Target: an exosome protein from an unclassified Candidatus Bathyarchaeota, possibly a single domain of it.

Target sequence: MKKMLKPLRISWRAENHRARLSLRENLKVKSALIKSSGSELSSKIPIAFIDLRVFAHATEDVDKVLAAVRNFIPAELIDMVVFKKSNLTGHHGNPIVLLETKIKDRKVAQAVLEKLSQGLPILDKETLSSEIGQRVEKGNLYLRLDKQSAYLGELRLCQTDSIHLRIHFKKHSVEEVVDICRSFGLLP

Starting binder, a 65-residue minibinder: GENIEFNPYENEETIYFEFYEEGARERLEELEKAAEAYLKTKGEEYDIKVEDPEGNYVFFRARKL

Structure prediction before any mutation:
């Protein structure tokens, strides 16, 4: 059995610093919720989480691939999203890097969906609409996006060697997912 | 084709299979059997999961037990 139970020992100064920051952030969030309309704002966000995954192949610059996938995240929120980097070997011994993250903060997840909906060209939205039945399953929407376009700050659907994006919605039927996507402007 | 060919990616703990092809979702059982056959050549046991089942893409993550 190799499950590591690490006794993570944070110094008292690091813990006190985090505690003060956490308290300040909690008070700021509480004040914003009271001002904006009530105590249940985050419970109304229709997204449970977003997964992002991309492979960087041996001929690609890993830092550029990481920058490409980070362009889905609004710049002011980038520090809230941590990518796991896994070093892999392809079938012929070539190096490959896997970059992946799960965005569980619902406000960050909503901001990613909003950025995607604002950035995807109308032709790609029409393509997505025509394929929607193949891309939705059990409350998940699956999108594949072009790495090079994303690096340049542009969002384009792509068929192969893509950034993979999974949006898990709180509603699970295809019709409910489509309605949510339309309300965000991802679907026409 | 006669045979399914994967070019999996792996490290010490996990093997990943990607398959991009029109209609890949309809071939899911066939692709899973091919991935299981590949895993047998490794001499260890893996827990294989389908993660992104959509029409033209199949992705398996096989974690070593």
């Amino acid at each position: 059995m190799k499950k590591m139970l690490k006794p993570l020992r944070i110094s008292w100064r690091a813990e006190n610093h985090r505690a003060r920051l956490s308290l300040r952030e909690n008070l700021k969030v509480k004040s914003a919720l009271i001002k904006s309309s009530g105590s249940e704002l985050s419970s109304k966000i229709p997204i449970a989480f977003i997964d992002l995954r991309v492979f960087a192949h041996a001929t690609e610059d890993v830092d550029k691939v990481l920058a490409a996938v980070r362009n889905f995240i609004p710049a002011e929120l980038i520090d809230m999203v941590v990518f796991k980097k896994s070093n892999l070997t392809g079938h012929h011994g070539n190096p490959i890097v896997l970059l992946e993250t799960k965005i569980k903060d619902r406000k960050v997840a909503q901001a990613v969906l909003e950025k995607l909906s604002q950035g995807l060209p109308i032709l790609d939205k029409e393509t997505l609409s025509s394929e929607i039945g193949q891309r939705v399953e059990k409350g998940n929407l699956y999108l594949r996006l072009d790495k090079q376009s994303a690096y340049l700050g542009e969002l384009r659907l792509c068929q192969t060697d893509s950034i993979h994006l999974r949006i898990h919605f709180k509603k699970h039927s295809v019709e409910e997912v489509v309605d949510i996507c339309r309300s965000f402007g991802l679907l026409p | 084709g006669e045979n399914i060919e994967f070019n999996p990616y792996e490290n010490e703990e996990t093997i990943y299979f990607e398959f991009y092809e029109e209609g890949a979702r309809e071939r899911l059982e066939e692709l899973e059997k091919a991935a299981e056959a590949y895993l047998k050549t490794k001499g260890e046991e893996y827990d294989i999961k389908v993660e992104d089942p959509e029409g033209n893409y199949v992705f398996f993550r096989a974690r070593k037990l």

Both the structures and the verdicts on binding below were computed, and none of them was measured.

## Y20S + E51L + F59Q

Y20S + E51L + F59Q appeared detrimental to binding, by prediction, and the starting design stayed the running best. Y20, on the second strand, had packed on target Q159, T160 and H164, and its side chain had hydrogen-bonded to H164 and to the backbone of D161. S20 kept none of this. On strand 3, E51 had only come near target R53, and L51 packed on it. On strand 4, F59 had packed on target R53 and F55, while Q59 held R53 by a hydrogen bond and gave up F55. The likeliest reading is that serine was too small to replace the tyrosine ring, though the three swaps were never separated.

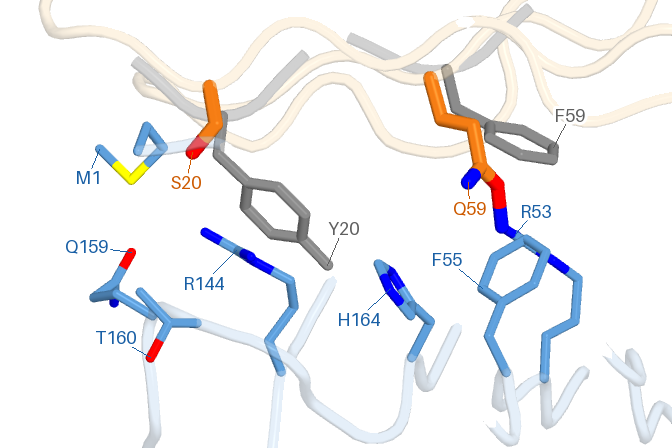
Close-up of Y20S and F59Q beside target R53, F55, Q159, T160 and H164, with the old side chains in gray, the new ones in orange and the target's residues in blue. These views use one predicted model apiece and draw its polar contacts as dashes; the description keeps to bonds found in a majority of the models.

## P8T + Y16F + E54D

The P8T + Y16F + E54D variant was predicted to be a stronger binder than the running best, and all three swaps were carried forward. T8, on the first strand, kept the backbone pairing with target H91 that P8 had made. Y16, on strand 2, had packed on target L88 and L98; F16 kept both and also reached R53 and F55. E54, on strand 3, had formed salt bridges with target R135 and R144 and packed on Y142. D54 kept the R135 salt bridge and met R144 through a backbone hydrogen bond. The pose shifted, and Y20 lost its packing on Q159 and T160. Losing the tyrosine's hydroxyl may suit the greasy surface under position 16, but the gain belongs to the set.

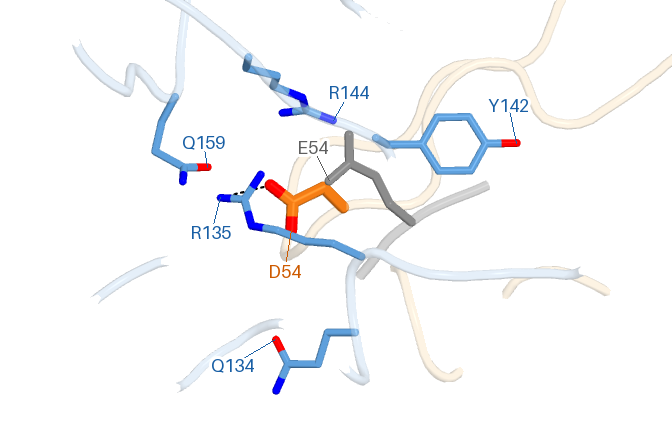
Close-up of E54D beside target R135, Y142 and R144.

## T8G

Substitution T8G, standing against the running best: predicted to underperform it by a wide margin, so T8 stayed. T8 had paired backbone to backbone with target H91 at the edge of the first strand. G8 only came close to T89, G90 and H91, without a steady contact. The pose moved too: N11 lost its hydrogen bond to the backbone of N87, and F16 no longer packed on R53 or F55. This was a lone swap, so the predicted loss traces to it. Glycine's flexibility probably made this stretch of strand harder to hold in place.

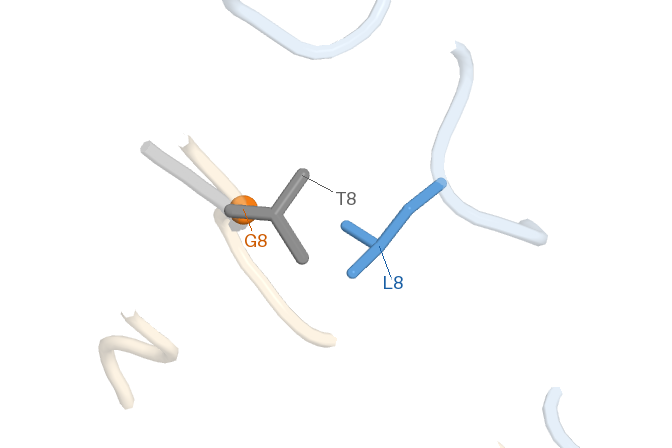
Close-up of T8G near target L8, with the old binder laid onto the new pose.

## E10A + N11Q + D52Q

In the E10A + N11Q + D52Q variant, recognition of the target was predicted to be much poorer, and the running best was kept. A10, on strand 1, paired with the backbone of target T89 just as E10 had. Next to it, N11 had packed on L88 and hydrogen-bonded to the backbone of N87; Q11 kept only the packing. On strand 3, D52 had a salt bridge with target R144, a hydrogen bond to H164 and packing on both Y142 and H164. Q52 had a hydrogen bond to R53 and packing on Y142. F16 also lost R53 and F55 as the pose shifted. The contacts do not settle which of these losses mattered most.

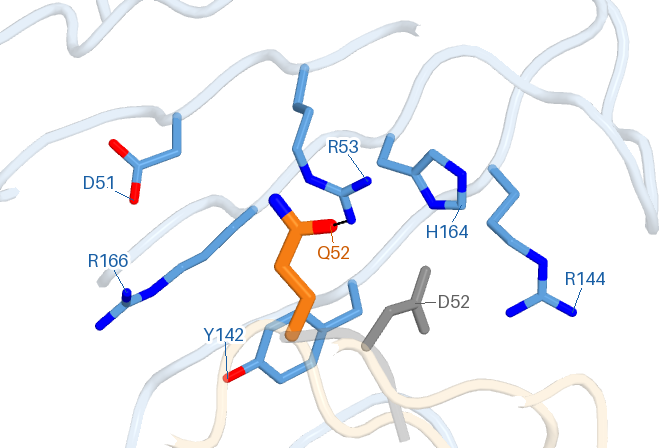
Close-up of D52Q beside target R53, Y142, R144 and H164.

## R25S + F59Y + R61E

R25S + F59Y + R61E appeared strongly detrimental to binding in the model, and none of it was kept. In the running best, R25 on the helix packed on target Q134 and hydrogen-bonded to its backbone. F59 packed on H164, and R61, near the end of strand 4, formed a salt bridge with E100 despite having R53 close by. The variant gave no pose reliable enough to read new contacts from. One plausible cause is R61E, which would set a negative charge against the negative E100, but the other two swaps cannot be cleared.

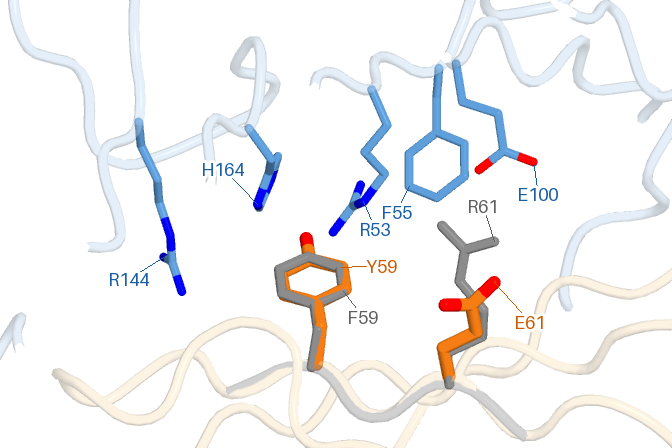
Close-up of F59Y and R61E, with the variant laid onto the earlier design's pose, beside target R53, F55, E100 and H164.

## Y9V + E10V + V58F

The Y9V + E10V + V58F variant was predicted to be a far weaker binder than the running best, which stood unchanged. Y9, on strand 1, had packed on target F55 and I96. V9 packed on L88 and I96 and lost F55. V10 kept the backbone pairing with T89, and position 58 on strand 4 did no more than approach R144 with either residue. Valine is smaller than tyrosine and has no ring, which may have left the greasy patch poorly covered. That points to position 9 without proving it.

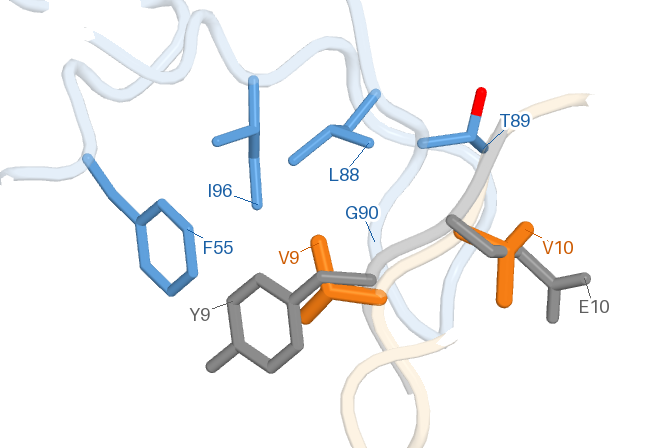
Close-up of Y9V and E10V beside target F55, L88, T89 and I96.

## Y9E

Substitution Y9E, standing against the running best: predicted to underperform it, so Y9 was retained. E9 still lay against target F55, and it exchanged I96 for L88. Around it the pose shifted. F16 lost R53 and F55, and N11 lost its hydrogen bond to the backbone of N87, while E18 gained packing on F55 and D52 gained a salt bridge with R53. With only one swap made, the predicted drop belongs to it. A charged side chain is probably a poor match for a patch made of phenylalanine, leucine and isoleucine.

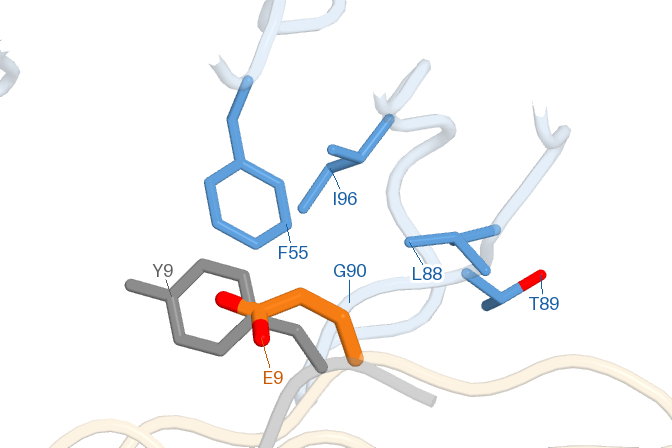
Close-up of Y9E beside target F55, L88, G90 and I96.

## E10D + F16L + Y57M

In the E10D + F16L + Y57M variant, recognition of the target was predicted to be much poorer, and the set was dropped. D10 kept the backbone pairing with T89. F16 had packed on target R53, F55, L88 and L98, whereas L16 touched only F55. On strand 4, position 57 kept its backbone hydrogen bond to R144, and its packing moved from T160 to R144. The clearest loss was at position 16, where leucine, smaller than phenylalanine and without its ring, may have covered too little of the patch.

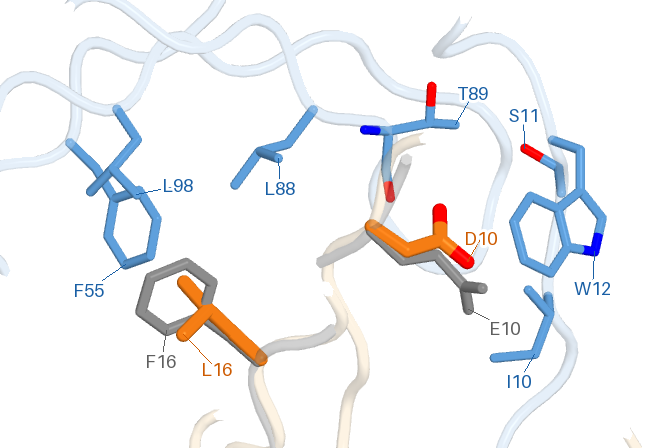
Close-up of F16L and E10D beside target F55, L88, T89 and L98, with the old binder laid onto the new pose.

## N56D

N56D appeared beneficial to binding, by prediction, and it joined the running best. N56, in the loop between strands 3 and 4, had made no steady contact with the target. D56 formed salt bridges with R135 and R144. The pose shifted as well: Y20 regained T160, and R25 hydrogen-bonded to the backbone of G133 and packed on E137, while F16 lost R53 and F55 and N11 lost the backbone of N87. The swap was made alone, so the predicted gain is its own. Negative charge beside two arginines is the probable reason, though the wider shift may have contributed.

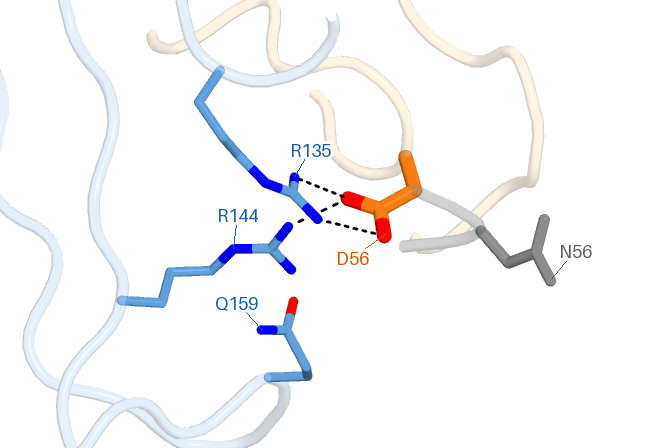
Close-up of N56D beside target R135 and R144.

## E18K + F59V + R61G

The E18K + F59V + R61G variant was predicted to be a far weaker binder than the running best, and it was set aside. E18, on strand 2, had packed on target F55, and K18 held nothing steadily. F59 had packed on R53 and F55, while V59 only came near R53. R61 had a salt bridge with E100 that G61 could not make, since glycine has no side chain to carry a charge. F16 did regain R53 and F55, but lost L88. The three losses came together, so their shares are unknown.

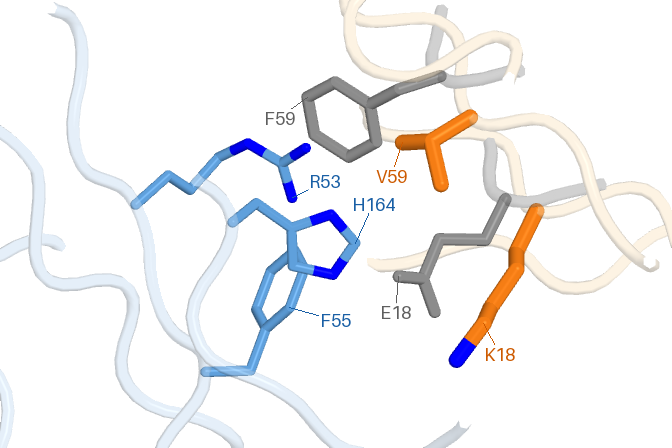
Close-up of F59V and E18K beside target R53 and F55.

## F16D + D56S + F59L

Substitution set F16D + D56S + F59L, standing against the running best: predicted to underperform it by a wide margin, so the running best held. F16 had packed on target L88 and L98, D56 had its salt bridges with R135 and R144, and F59 had lain against R53 and F55. No trustworthy pose came back, so the new contacts are unknown. F16D would put a charge against two leucines, a likely source of trouble, but the set does not isolate it.

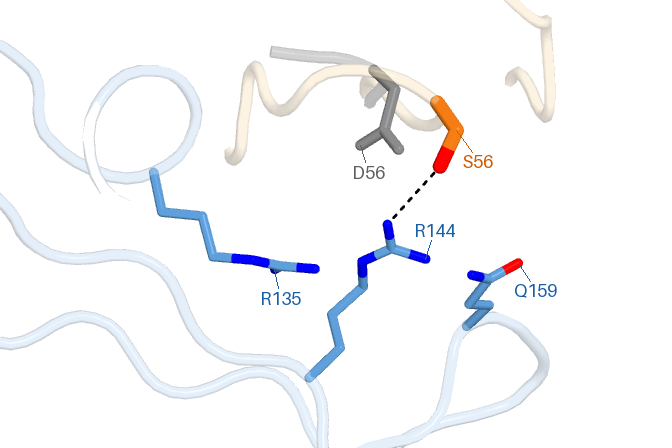
Close-up of D56S beside target R135 and R144.

## P53N + Y57V + F59Y

In the P53N + Y57V + F59Y variant, recognition of the target was predicted to be much poorer, and no swap was kept. N53, on strand 3, packed on target Y142 as P53 had. On strand 4, Y57 had hydrogen-bonded to R53 and packed on H164; V57 packed on R144 instead. F59 had covered R53 and F55, but Y59 packed on H164. D54 also lost its salt bridge with R135. Valine cannot make tyrosine's side-chain hydrogen bond, which may explain part of the drop; the displaced ring at 59 is another candidate.

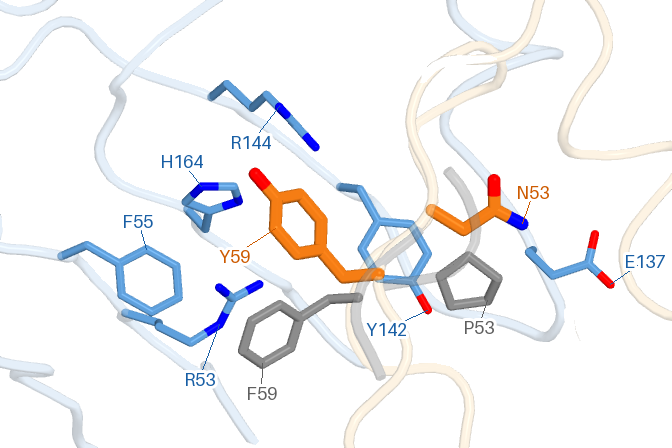
Close-up of F59Y and P53N beside target R53, F55, Y142 and H164.

## T14V

T14V appeared inconsequential for binding, by prediction, and T14 was left in place. T14, on strand 2, had no steady contact with the target, and V14 merely approached L88. Elsewhere R25 gained a hydrogen bond to the backbone of V136 and Y57 gained packing on R144, while D54 lost its packing on R135. A swap of two similar-sized side chains at the margin of the interface probably had little to change.

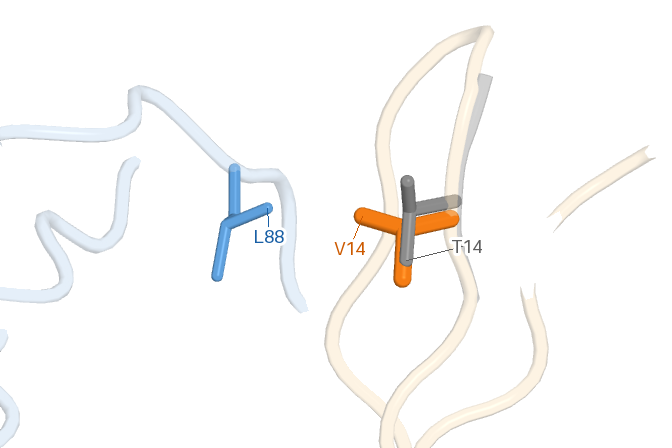
Close-up of T14V beside target L88.

## E10M + D54E + Y57L

The E10M + D54E + Y57L variant was predicted to be no different from the running best in binding, and it was not adopted. M10 kept the backbone pairing with T89. E54 kept the salt bridges with target R135 and R144, though it sat near the like-charged E131 and lost Y142. L57 gave up the hydrogen bond to R53 and the packing on H164, then packed on T160 and made a backbone hydrogen bond to R144. The unchanged charge at position 54 may have helped the set hold level.

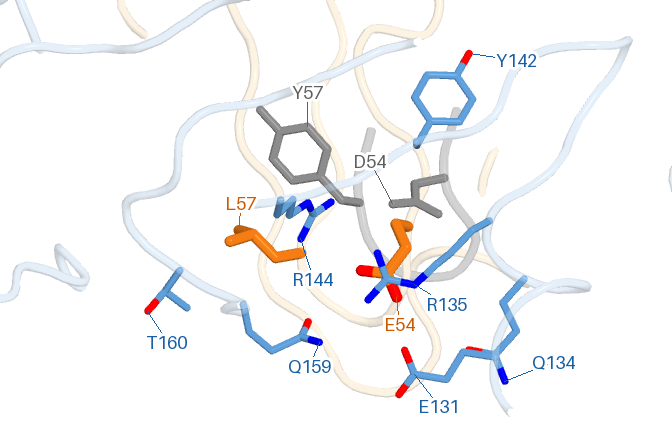
Close-up of D54E and Y57L beside target E131, R135, R144 and T160.

## Y9W + R25Q + D52E

Substitution set Y9W + R25Q + D52E, standing against the running best: predicted to match it, so the running best did not change. W9 kept target F55, L88 and I96 and added G90. Q25 lost the hydrogen bonds R25 had made to the backbones of G133 and Q134, and stayed only loosely near Q134 and E137. E52 kept the salt bridge with R53 and the packing on Y142, and added H164. Tryptophan is also large and aromatic, which probably let it stand in for tyrosine at position 9.

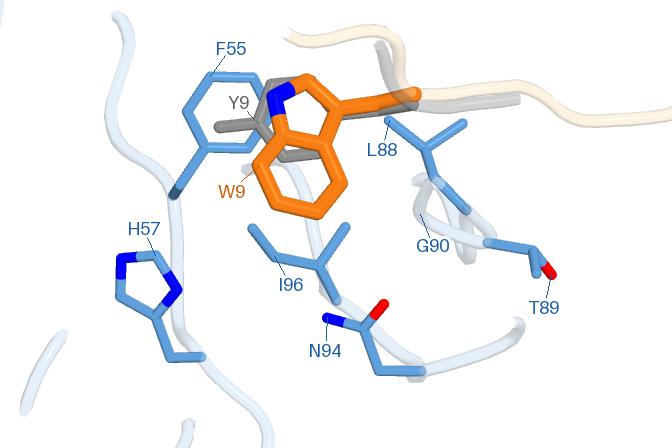
Close-up of Y9W beside target F55, L88, G90 and I96.

## Y9W + R25K + R61H

In the Y9W + R25K + R61H variant, recognition of the target was predicted to be much poorer, and the running best stayed. Before the swaps, Y9 packed on target F55, L88 and I96, R25 bonded to the backbones of G133 and Q134, and R61 held E100 through a salt bridge. The new pose was too uncertain to interpret. W9 had just been tolerated in another set, so suspicion falls more on the other two. Histidine is less reliably charged than arginine, which may have weakened the hold on E100.

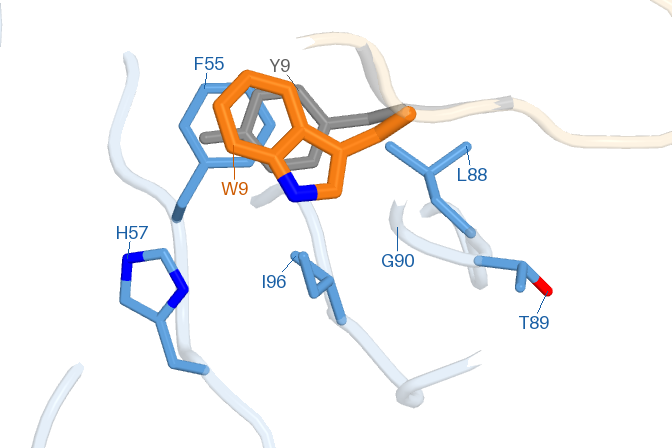
Close-up of Y9W, with the variant laid onto the earlier design's pose, beside target F55, L88, G90 and I96.

## Y57M + F59L + R61L

Y57M + F59L + R61L appeared strongly detrimental to binding in the model, and strand 4 was left as it was. Y57 had hydrogen-bonded to target R53 and packed on H164, F59 had packed on R53 and F55, and R61 had its salt bridge with E100. Again the prediction gave no dependable pose. Leucine has no charge to offer E100, a plausible part of the loss, but the three neighboring swaps cannot be told apart.

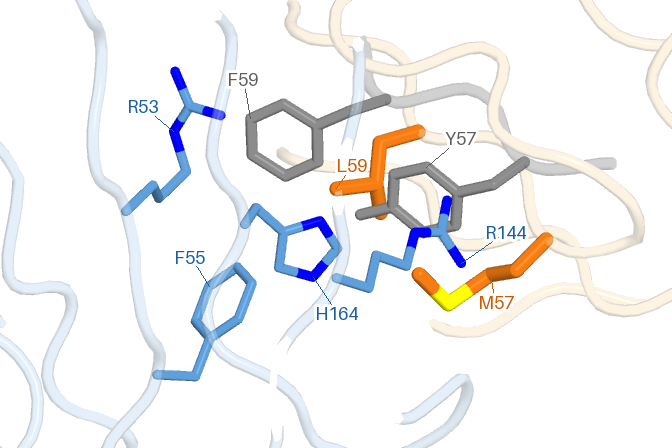
Close-up of Y57M and F59L beside target R53, F55, R144 and H164.

## G1S + K33A + D52T

The G1S + K33A + D52T variant was predicted to be a stronger binder than the running best, and all three swaps were carried forward. Position 1, in a loop, and position 33, on the helix, had no steady target contact before or after. D52 had formed a salt bridge with target R53 and packed on Y142; T52 hydrogen-bonded to R53 and kept Y142. D54 gained a backbone hydrogen bond to R144, Y57 packed on R144, and D56 lost both of its salt bridges. Threonine can stay polar toward R53 without a charge, but the contacts do not fully explain the gain.

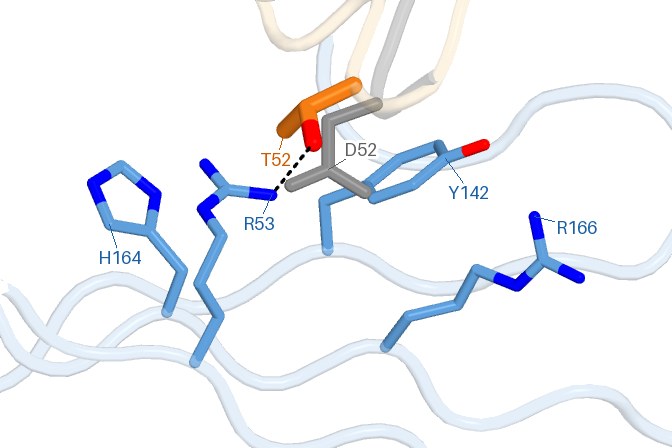
Close-up of D52T beside target R53, Y142 and H164.

## The design that came through

The last variant was the overall best, and it was predicted to bind far better than the starting design. It carries G1S, P8T, Y16F, K33A, D52T, E54D and N56D.

Final binder sequence: SENIEFNTYENEETIFFEFYEEGARERLEELEAAAEAYLKTKGEEYDIKVETPDGDYVFFRARKL

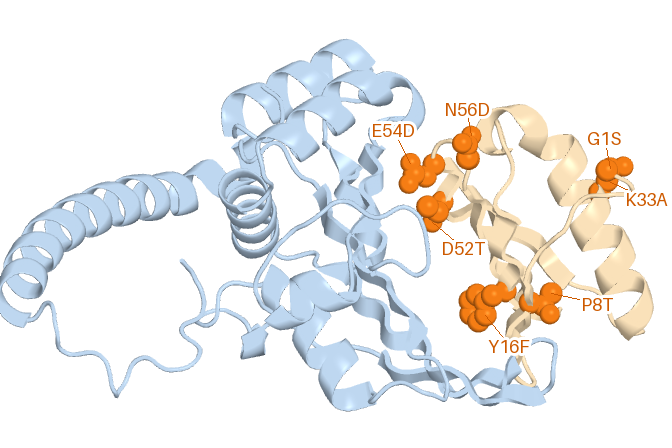
The whole final complex, with the target in pale blue, the binder in pale orange and the side chains that differ from the start as orange spheres.

## What this target wants from a binder

The predictions favor a first strand that pairs its backbone with target H91 and T89. Glycine at position 8 should be avoided. Position 10 kept its pairing with every residue tried, so its side chain seems to matter less.

The greasy patch of F55, L88, I96 and L98 calls for large aromatic side chains. Tyrosine suits position 9 and tryptophan was tolerated there, while glutamate was worse on its own. Phenylalanine is the best-supported choice at position 16; leucine and aspartate appeared only in losing sets. Phenylalanine at position 59 is also worth keeping, since every set that replaced it fell, though it was never tested alone.

Arginines R135 and R144 favor acidic side chains. Aspartate and glutamate both served at position 54. Aspartate at position 56 helped when it arrived, yet its salt bridges were absent from the final design, so their lasting value is uncertain. Position 52, facing R53 and Y142, accepted aspartate, glutamate and threonine, with threonine in the best set.

E100 wants a positive partner. Arginine at position 61 is the safe choice, as glutamate, glycine, histidine and leucine all came in losing sets, though never alone. Tyrosine at position 20 is likewise best left in place on the evidence of one mixed set. Positions 25 and 57 look more forgiving, since glutamine and leucine respectively were tolerated there in mixed sets. Above all, the predictions advise against charge on the greasy patch, and against disturbing positions 59 and 61 without first testing each alone.